Phosphoglycerate mutase (2,3-diphosphoglycerate-dependent) from Alphaproteobacteria poses a problem of mixed chemistry. At this site, hydrophobic side chains lie among charged groups and backbone amides, and a binder has to cover the greasy surfaces without stranding polar atoms away from water.

Target sequence: MDIVIARHAETVFNAAARMQGHLGHTPLTRAGIAQAEAMGAAIGASGVAEGRDLWVSPSGRTQQTAAIVSEHIGRSFFDWQHDKRLLEIDVGAWEGRNYAEIIAEIGPIVDQGRRLFSVQPPQGEWFPAIAARLSEWLAELDPSRPVLAISHGITARVLRGLLVGGEDWHGVAIAPDGPQGTVFHVKDGAETVLHLGSGVHGVKAA

Starting minibinder, 74 residues: RRRRRPRNEEVLEGVNYDEYDVLEFVDEDGDEWVALIRENEEESELRIFRKKDGDTLEEVKKYVYDLDDLRNLL

Predicted starting complex, target first:
Amino acid sequence: MDIVIARHAETVFNAAARMQGHLGHTPLTRAGIAQAEAMGAAIGASGVAEGRDLWVSPSGRTQQTAAIVSEHIGRSFFDWQHDKRLLEIDVGAWEGRNYAEIIAEIGPIVDQGRRLFSVQPPQGEWFPAIAARLSEWLAELDPSRPVLAISHGITARVLRGLLVGGEDWHGVAIAPDGPQGTVFHVKDGAETVLHLGSGVHGVKAA
Amino acid sequence: RRRRRPRNEEVLEGVNYDEYDVLEFVDEDGDEWVALIRENEEESELRIFRKKDGDTLEEVKKYVYDLDDLRNLL
């Protein structure tokens, strides 16, 4: 399997520490647009996108990222295959809420050392379900065809874990975290960083 | 929950409410709570108080999170 995996660029919800999950439209910040431009430039300059099948999560933020990347790699935005199995973790009842507000109400929900949920979102999904939907997507791919996929933070860590391994988290191998805007290249069970993202730079405005 | 100043401008010793967003909520047992939330570029600070007899606030918990751990999660 030869797959380039990118996480969408910074959104206004990232910057505000608000959960987005399955929210359809959480737009990129100015810093997010700059991140997507840098991601596109790095992918384009490497030449790695040539001949790849293009996959994207159907969320607005992943589509915004893909549109910007497309212009850098000389591929049509309309060539991307959309697949719901690439969506972010469904955060259920936590959609749109600030992390601090949820933590104030029910206590800690994030393992800070791992940057992973330690509590399943009510009405949401858990890590085994994410691994299952990604395994189904991977099984449908032609292993001889190289892929470029644009997905989300948690989902990309589970995908990378399926491909190269990682620490066990609730029965699922989870790859290490990376800064927002990072692009990974996985080939023959080995992972490299194609582009190191700048991370989230949100600052609360008065 | 919207952030706003505490009702009745309750003042806890050593706390400047202008620095905090305020969340008030009621749990499943009917107990009333106040959370003070202050965020800057690096940290999210949460101070959790239970309302006791006569609207007295008792601090029960304080959390400090590296904001990057929360913002980069999703």

The structures and outcomes that follow are all computed predictions, and no binding has been measured.

The binder's strands lie against the target's surface around A100 to P108, while its helix and last residue reach toward target R7, N14, R115 and F117. Every mutation is in the binder, and each mutant is made from and compared with the parent, the best design so far.

## Mutant 1: Y63L

Problem: What happens to binding in the Y63L mutant?

Solution: It likely goes down. Binder Y63, on strand 5, rests against target I103 and P108, and with leucine there the binder cannot be placed reliably. A broad ring may cover this hydrophobic patch better than a smaller, branched chain. The starting design remains the parent.

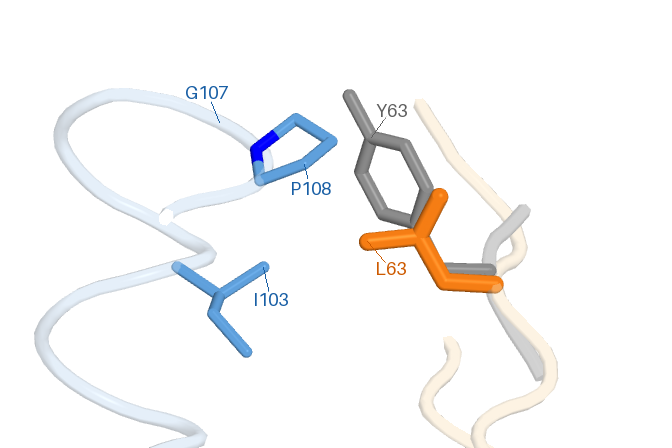
Y63L near target I103, G107 and P108, with the old side chain gray, the new one orange and target residues blue. Each close-up shows one of several predicted models, with close polar atoms joined by dashes; the description keeps to bonds found in a majority of the models.

## Mutant 2: Y65T/L67I/L74Y

Problem: Would you expect Y65T/L67I/L74Y to loosen the binder's hold?

Solution: Yes, the predicted hold loosens greatly. In the parent, Y65 on strand 5 meets target I103 and Q112, helical L67 grazes target A17, and terminal L74 nestles against target M19, E88 and F117. The mutant's pose is uncertain. Threonine may cover too little, or tyrosine may crowd the terminal site. None of these mutations is kept.

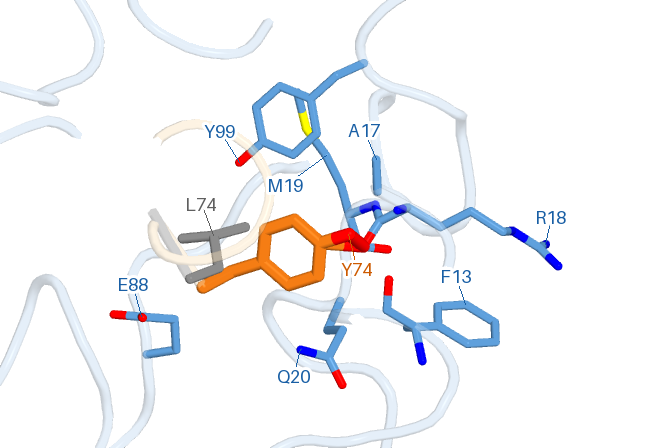
L74Y with target M19, Q20, E88 and Y99.

## Mutant 3: E39Q/L73Y

Problem: Does E39Q/L73Y leave binding intact?

Solution: No, it severely impairs predicted binding. Binder E39, on strand 2, only brushes target N98 and A100, whereas helical L73 sits among target Y99, R115, L116, F117 and I154. No dependable pose emerges. Tyrosine's bulk and hydroxyl may suit that largely hydrophobic pocket poorly, though E39Q could contribute. The parent stands.

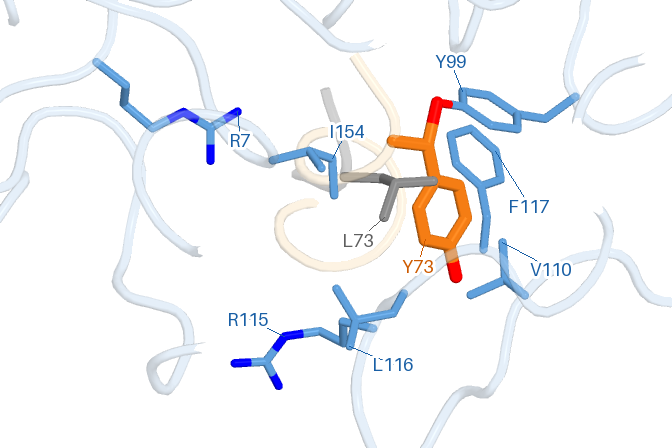
L73Y with target Y99, L116, F117 and I154.

## Mutant 4: Y65D/L73I

Problem: Does Y65D/L73I give the target a stronger partner than the parent?

Solution: No, a far weaker one is predicted, and it is set aside. Aspartate puts a charge where binder Y65 lay against target I103 and Q112. Isoleucine keeps position 73 greasy but branches closer to the backbone, perhaps spoiling the fit by target L116 and F117. With the new contacts unresolved, both mutations remain suspects.

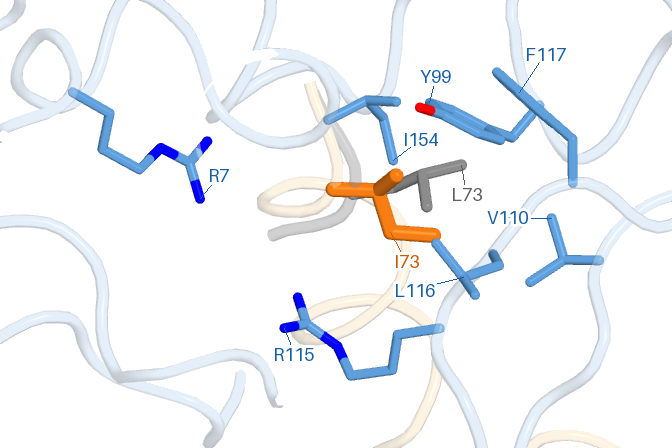
L73I with target Y99, L116, F117 and I154.

## Mutant 5: R71S/L73W

Problem: How does binding respond to R71S/L73W?

Solution: It likely falls sharply. On the parent's helix, R71 touches target N14, A15, A17 and V200 and hydrogen bonds to the backbone of A15. Serine probably lacks that reach, while tryptophan may overfill the pocket that holds binder L73. The mutant has no trustworthy placement and is dropped.

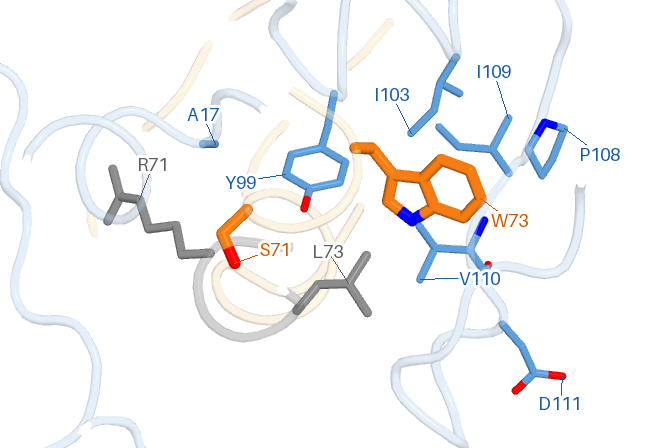
R71S/L73W laid onto the parent's pose, with target A17, Y99, I103 and V110.

## Mutant 6: Y63H

Problem: Would you expect Y63H to loosen the binder's grip?

Solution: Yes, the modelled grip is much looser, so tyrosine stays. Histidine offers a smaller, more polar ring to target I103 and P108, and the binder's position becomes uncertain. Taken with Y63L, this suggests that neither greasiness nor a ring alone replaces tyrosine's size and shape.

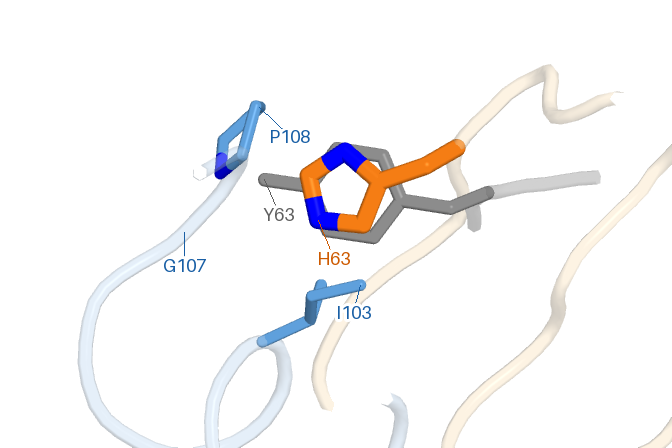
Y63H with target I103, G107 and P108.

## Mutant 7: Y63R/D69L/L73Q

Problem: Does binding come through Y63R/D69L/L73Q intact?

Solution: No, predicted binding suffers badly. On the binder's helix, D69L removes the charge that forms a salt bridge with target R115. The other mutations put polar groups where binder Y63 and L73 met hydrophobic surfaces. Any of these could matter, and there is no reliable pose to consult. The parent is unchanged.

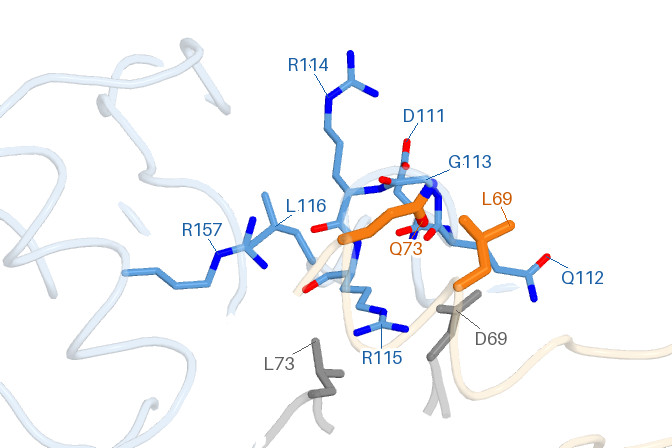
D69L/L73Q laid onto the parent's pose, with target Q112, R115 and L116.

## Mutant 8: D68I

Problem: Can D68I give the target a stronger partner?

Solution: No, the prediction is a roughly equivalent one. Binder D68, on the helix, skims target R115 and V200. Isoleucine settles against target V200 and H201, and the backbone of binder D66 gains a hydrogen bond to target Q112. Added contacts need not add up to a better design, and D68 is retained.

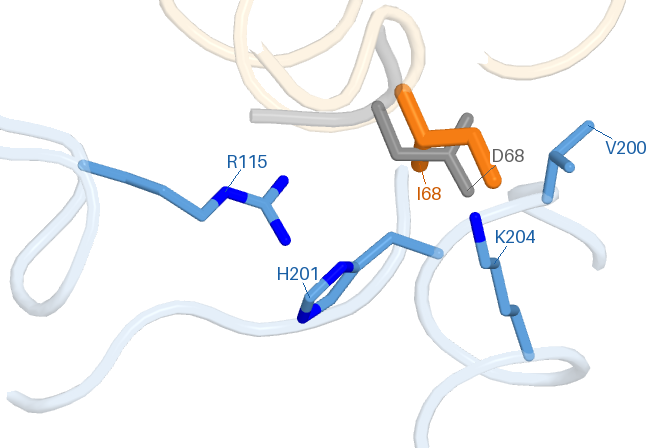
D68I with target R115, V200 and H201.

## Mutant 9: L74Q

Problem: What happens to binding with L74Q?

Solution: It likely goes up. At the binder's terminus, glutamine preserves contact with target M19 and F117 while adding hydrogen bonds to target Y99 and the backbones of Q20 and G21. Packing against target E88 disappears, and the residue's own backbone now bonds to target R7 and N14 instead of R7 and H8. Elsewhere, binder D66 bonds to target Q112 and binder L73 reaches target V110.

The amide plausibly satisfies polar groups that leucine cannot. This mutant becomes the parent.

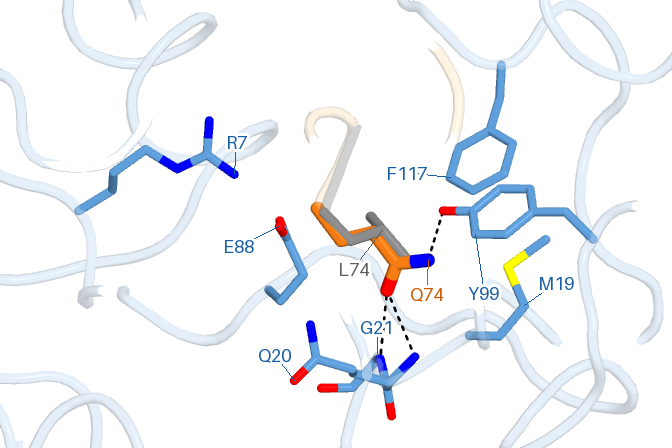
L74Q with target M19, Q20, G21, Y99 and F117.

## Mutant 10: I48H/D68W/L70K

Problem: Should I48H/D68W/L70K loosen the binder's hold?

Solution: Yes, the computed hold weakens greatly. In the parent, I48 on strand 3 touches target A104, helical L70 lies against target Y99 and V110, and D68 is peripheral. Burying lysine's charge could be costly, but the pose is unresolved, and histidine or tryptophan may share the blame. All are discarded.

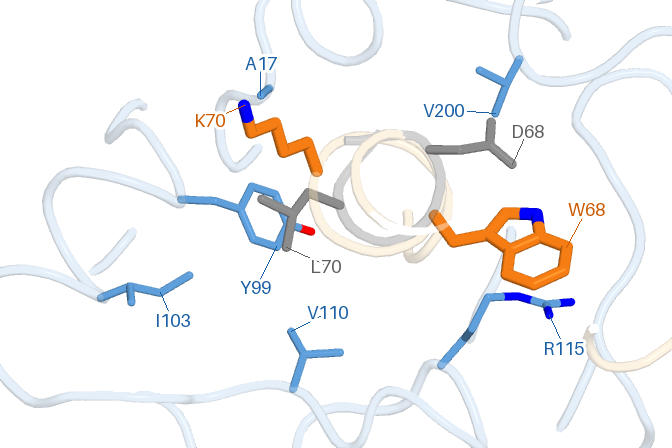
D68W/L70K with target Y99, V110, R115 and V200.

## Mutant 11: E39H/I48L/L70Y

Problem: Does E39H/I48L/L70Y leave binding intact?

Solution: No, it impairs predicted binding. Binder H39 makes no lasting contact, and L48 still meets target A104. Binder Y70 keeps target Y99 and V110, adding I103 and a backbone hydrogen bond to Y99, while binder Q74 picks up target E88.

However, binder I37 loses target E101, and binder Y65 and D66 lose target Q112. The larger ring may gain locally while displacing the strands. The parent is kept.

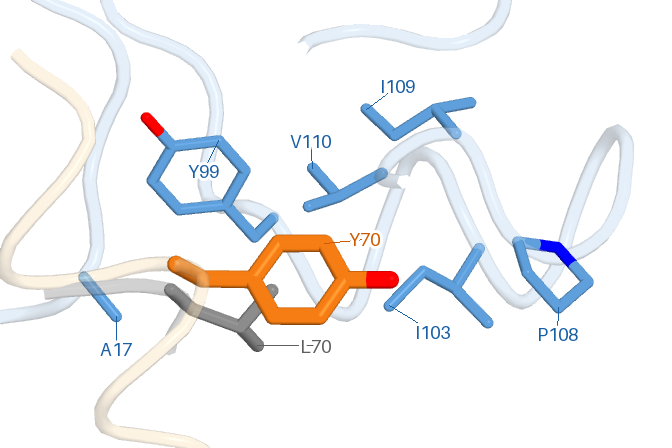
L70Y with target Y99, I103 and V110.

## Mutant 12: D68E/L70A

Problem: Does D68E/L70A offer the target a stronger partner than the parent?

Solution: No, a much weaker one is expected. D68E preserves the charge at the edge of the interface, whereas L70A strips away most of the side chain that met target Y99 and V110. Lost packing is the likelier cause, although it is not tested alone and the mutant's placement is doubtful. Neither mutation carries forward.

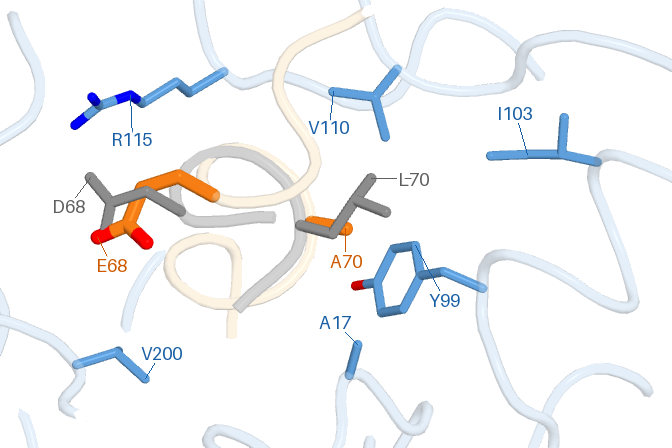
D68E/L70A with target Y99, V110, R115 and V200.

## Mutant 13: L67F/Q74R

Problem: What becomes of binding in the L67F/Q74R mutant?

Solution: It likely drops steeply. Binder L67 has only glancing contact with target A17, but binder Q74 hydrogen bonds to target Q20, G21 and Y99. Arginine is longer and brings positive charge toward target R7, so it may not fit there. No firm pose confirms this or clears phenylalanine. The parent stays.

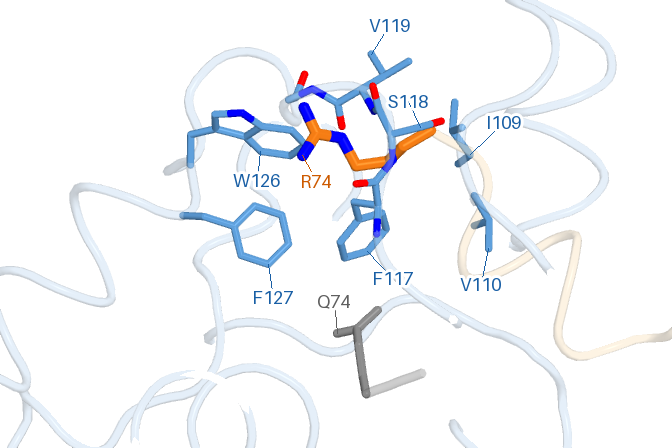
Q74R laid onto the parent's pose, with target V110, F117 and W126.

## Mutant 14: L23H/Y65M

Problem: Would you expect L23H/Y65M to loosen the hold on the target?

Solution: Yes, the predicted hold is far looser. On binder strand 1, H23 keeps target E101 but trades E105 for N98. Binder M65 retains target I103 and loses Q112. Binder I37 also leaves target E101, and binder Q74 exchanges target F117 for E88. These scattered changes suggest a shift in seating that cannot be pinned on either mutation, and both are dropped.

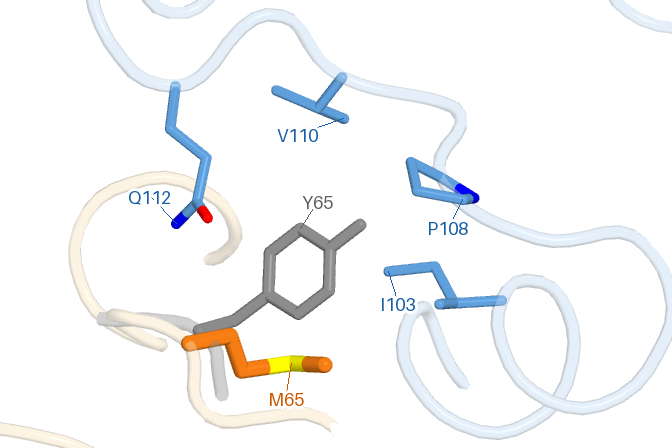
Y65M with target I103, P108, V110 and Q112.

## Mutant 15: F25Y/D69S/N72R

Problem: Is binding left intact by F25Y/D69S/N72R?

Solution: No, modelled binding declines. Binder Y25, on strand 1, gains a hydrogen bond to the backbone of target A104, and binder S69 to that of target Q112. Binder R71 gains a backbone bond to target Q180 but loses packing against A15.

Meanwhile, the salt bridge to target R115 is gone, and the binder's helical R72 puts a like charge beside that arginine. This electrostatic cost may outweigh the new bonds. The parent is retained.

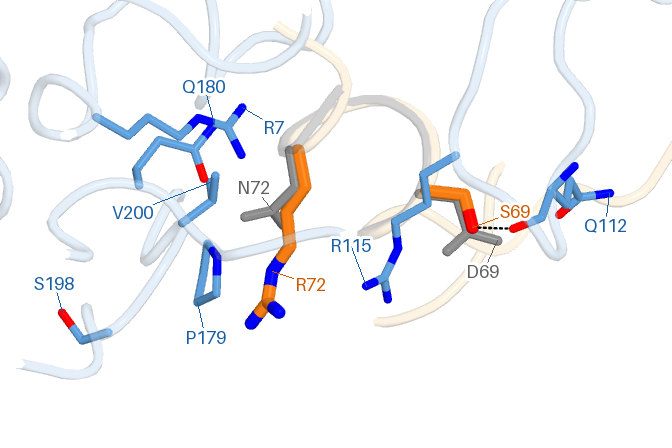
D69S/N72R with target R7, Q112, R115 and P179.

## Mutant 16: N40T/L46I

Problem: Does N40T/L46I make a stronger partner for the target?

Solution: Yes, a stronger one is predicted. Binder position 40, in a loop, has no stable target contact before or after. On strand 3, I46 touches target A100, I103 and A104, just as leucine did. Isoleucine generally suits strands, which might help, but the contacts do not explain the gain. Both mutations join L74Q in the new parent.

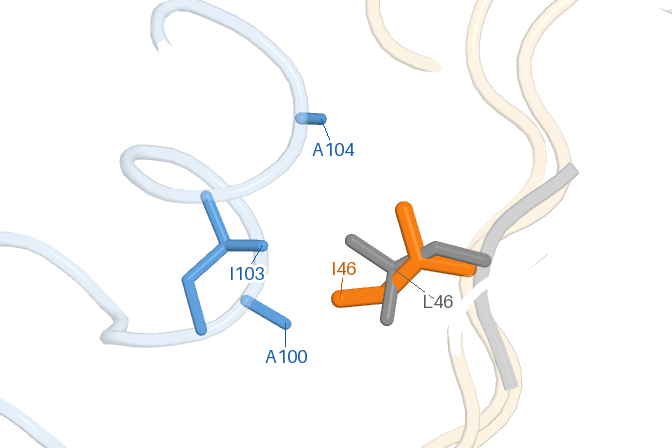
L46I with target A100, I103 and A104.

## Mutant 17: L23Y/T56V/D66K

Problem: What happens to binding with L23Y/T56V/D66K?

Solution: It likely goes up. Binder Y23 keeps leucine's contacts with target E101 and E105 and adds hydrogen bonds to target R97 and E105. Binder position 56, on strand 4, still has no persistent contact, and K66, on strand 5, preserves the backbone bond to target Q112. Tyrosine's hydroxyl offers the most visible explanation, though its effect is not isolated. All three mutations are kept.

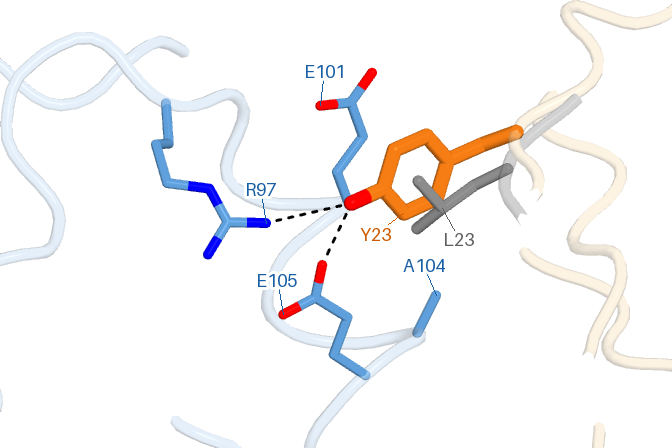
L23Y with target R97, E101, A104 and E105.

## What the target asks of a binder

The best design carries L23Y/N40T/L46I/T56V/D66K/L74Q and is predicted to be a far better partner than the starting design, with a confidently modelled interface.

Final sequence: RRRRRPRNEEVLEGVNYDEYDVYEFVDEDGDEWVALIRETEEESEIRIFRKKDGDVLEEVKKYVYKLDDLRNLQ

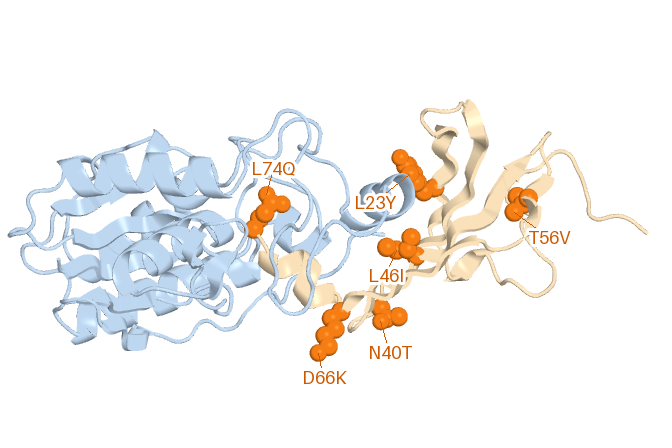
The final complex, with the target pale blue, the binder pale orange and side chains that differ from the start as orange spheres.

On the binder's strands, the predictions favor hydrophobic cover for the target's surface from A100 to P108, supplied by F25, I37, I46, I48, Y63 and Y65. Tyrosine at binder position 63 outperforms both leucine and histidine. Beside the charged target residues R97 and E105, binder Y23 appears useful for both packing and hydrogen bonding.

On the binder's helix, they favor leucines at 70 and 73 against the target's Y99 and V110 region, an acidic residue at 69 facing target R115, and the long R71 near target A15. These preferences are inferred from combined mutations. The direct evidence is at binder position 74, where glutamine's neutral amide reaches target Q20, G21 and Y99 and improves on leucine.

The predictions argue against shrinking binder Y63 or Y65, changing the shape or polarity of L70 or L73, placing tyrosine or arginine at 74, and setting positive charge against target R115. They tend to reward new hydrogen bonds when the main hydrophobic packing and the salt bridge stay in place.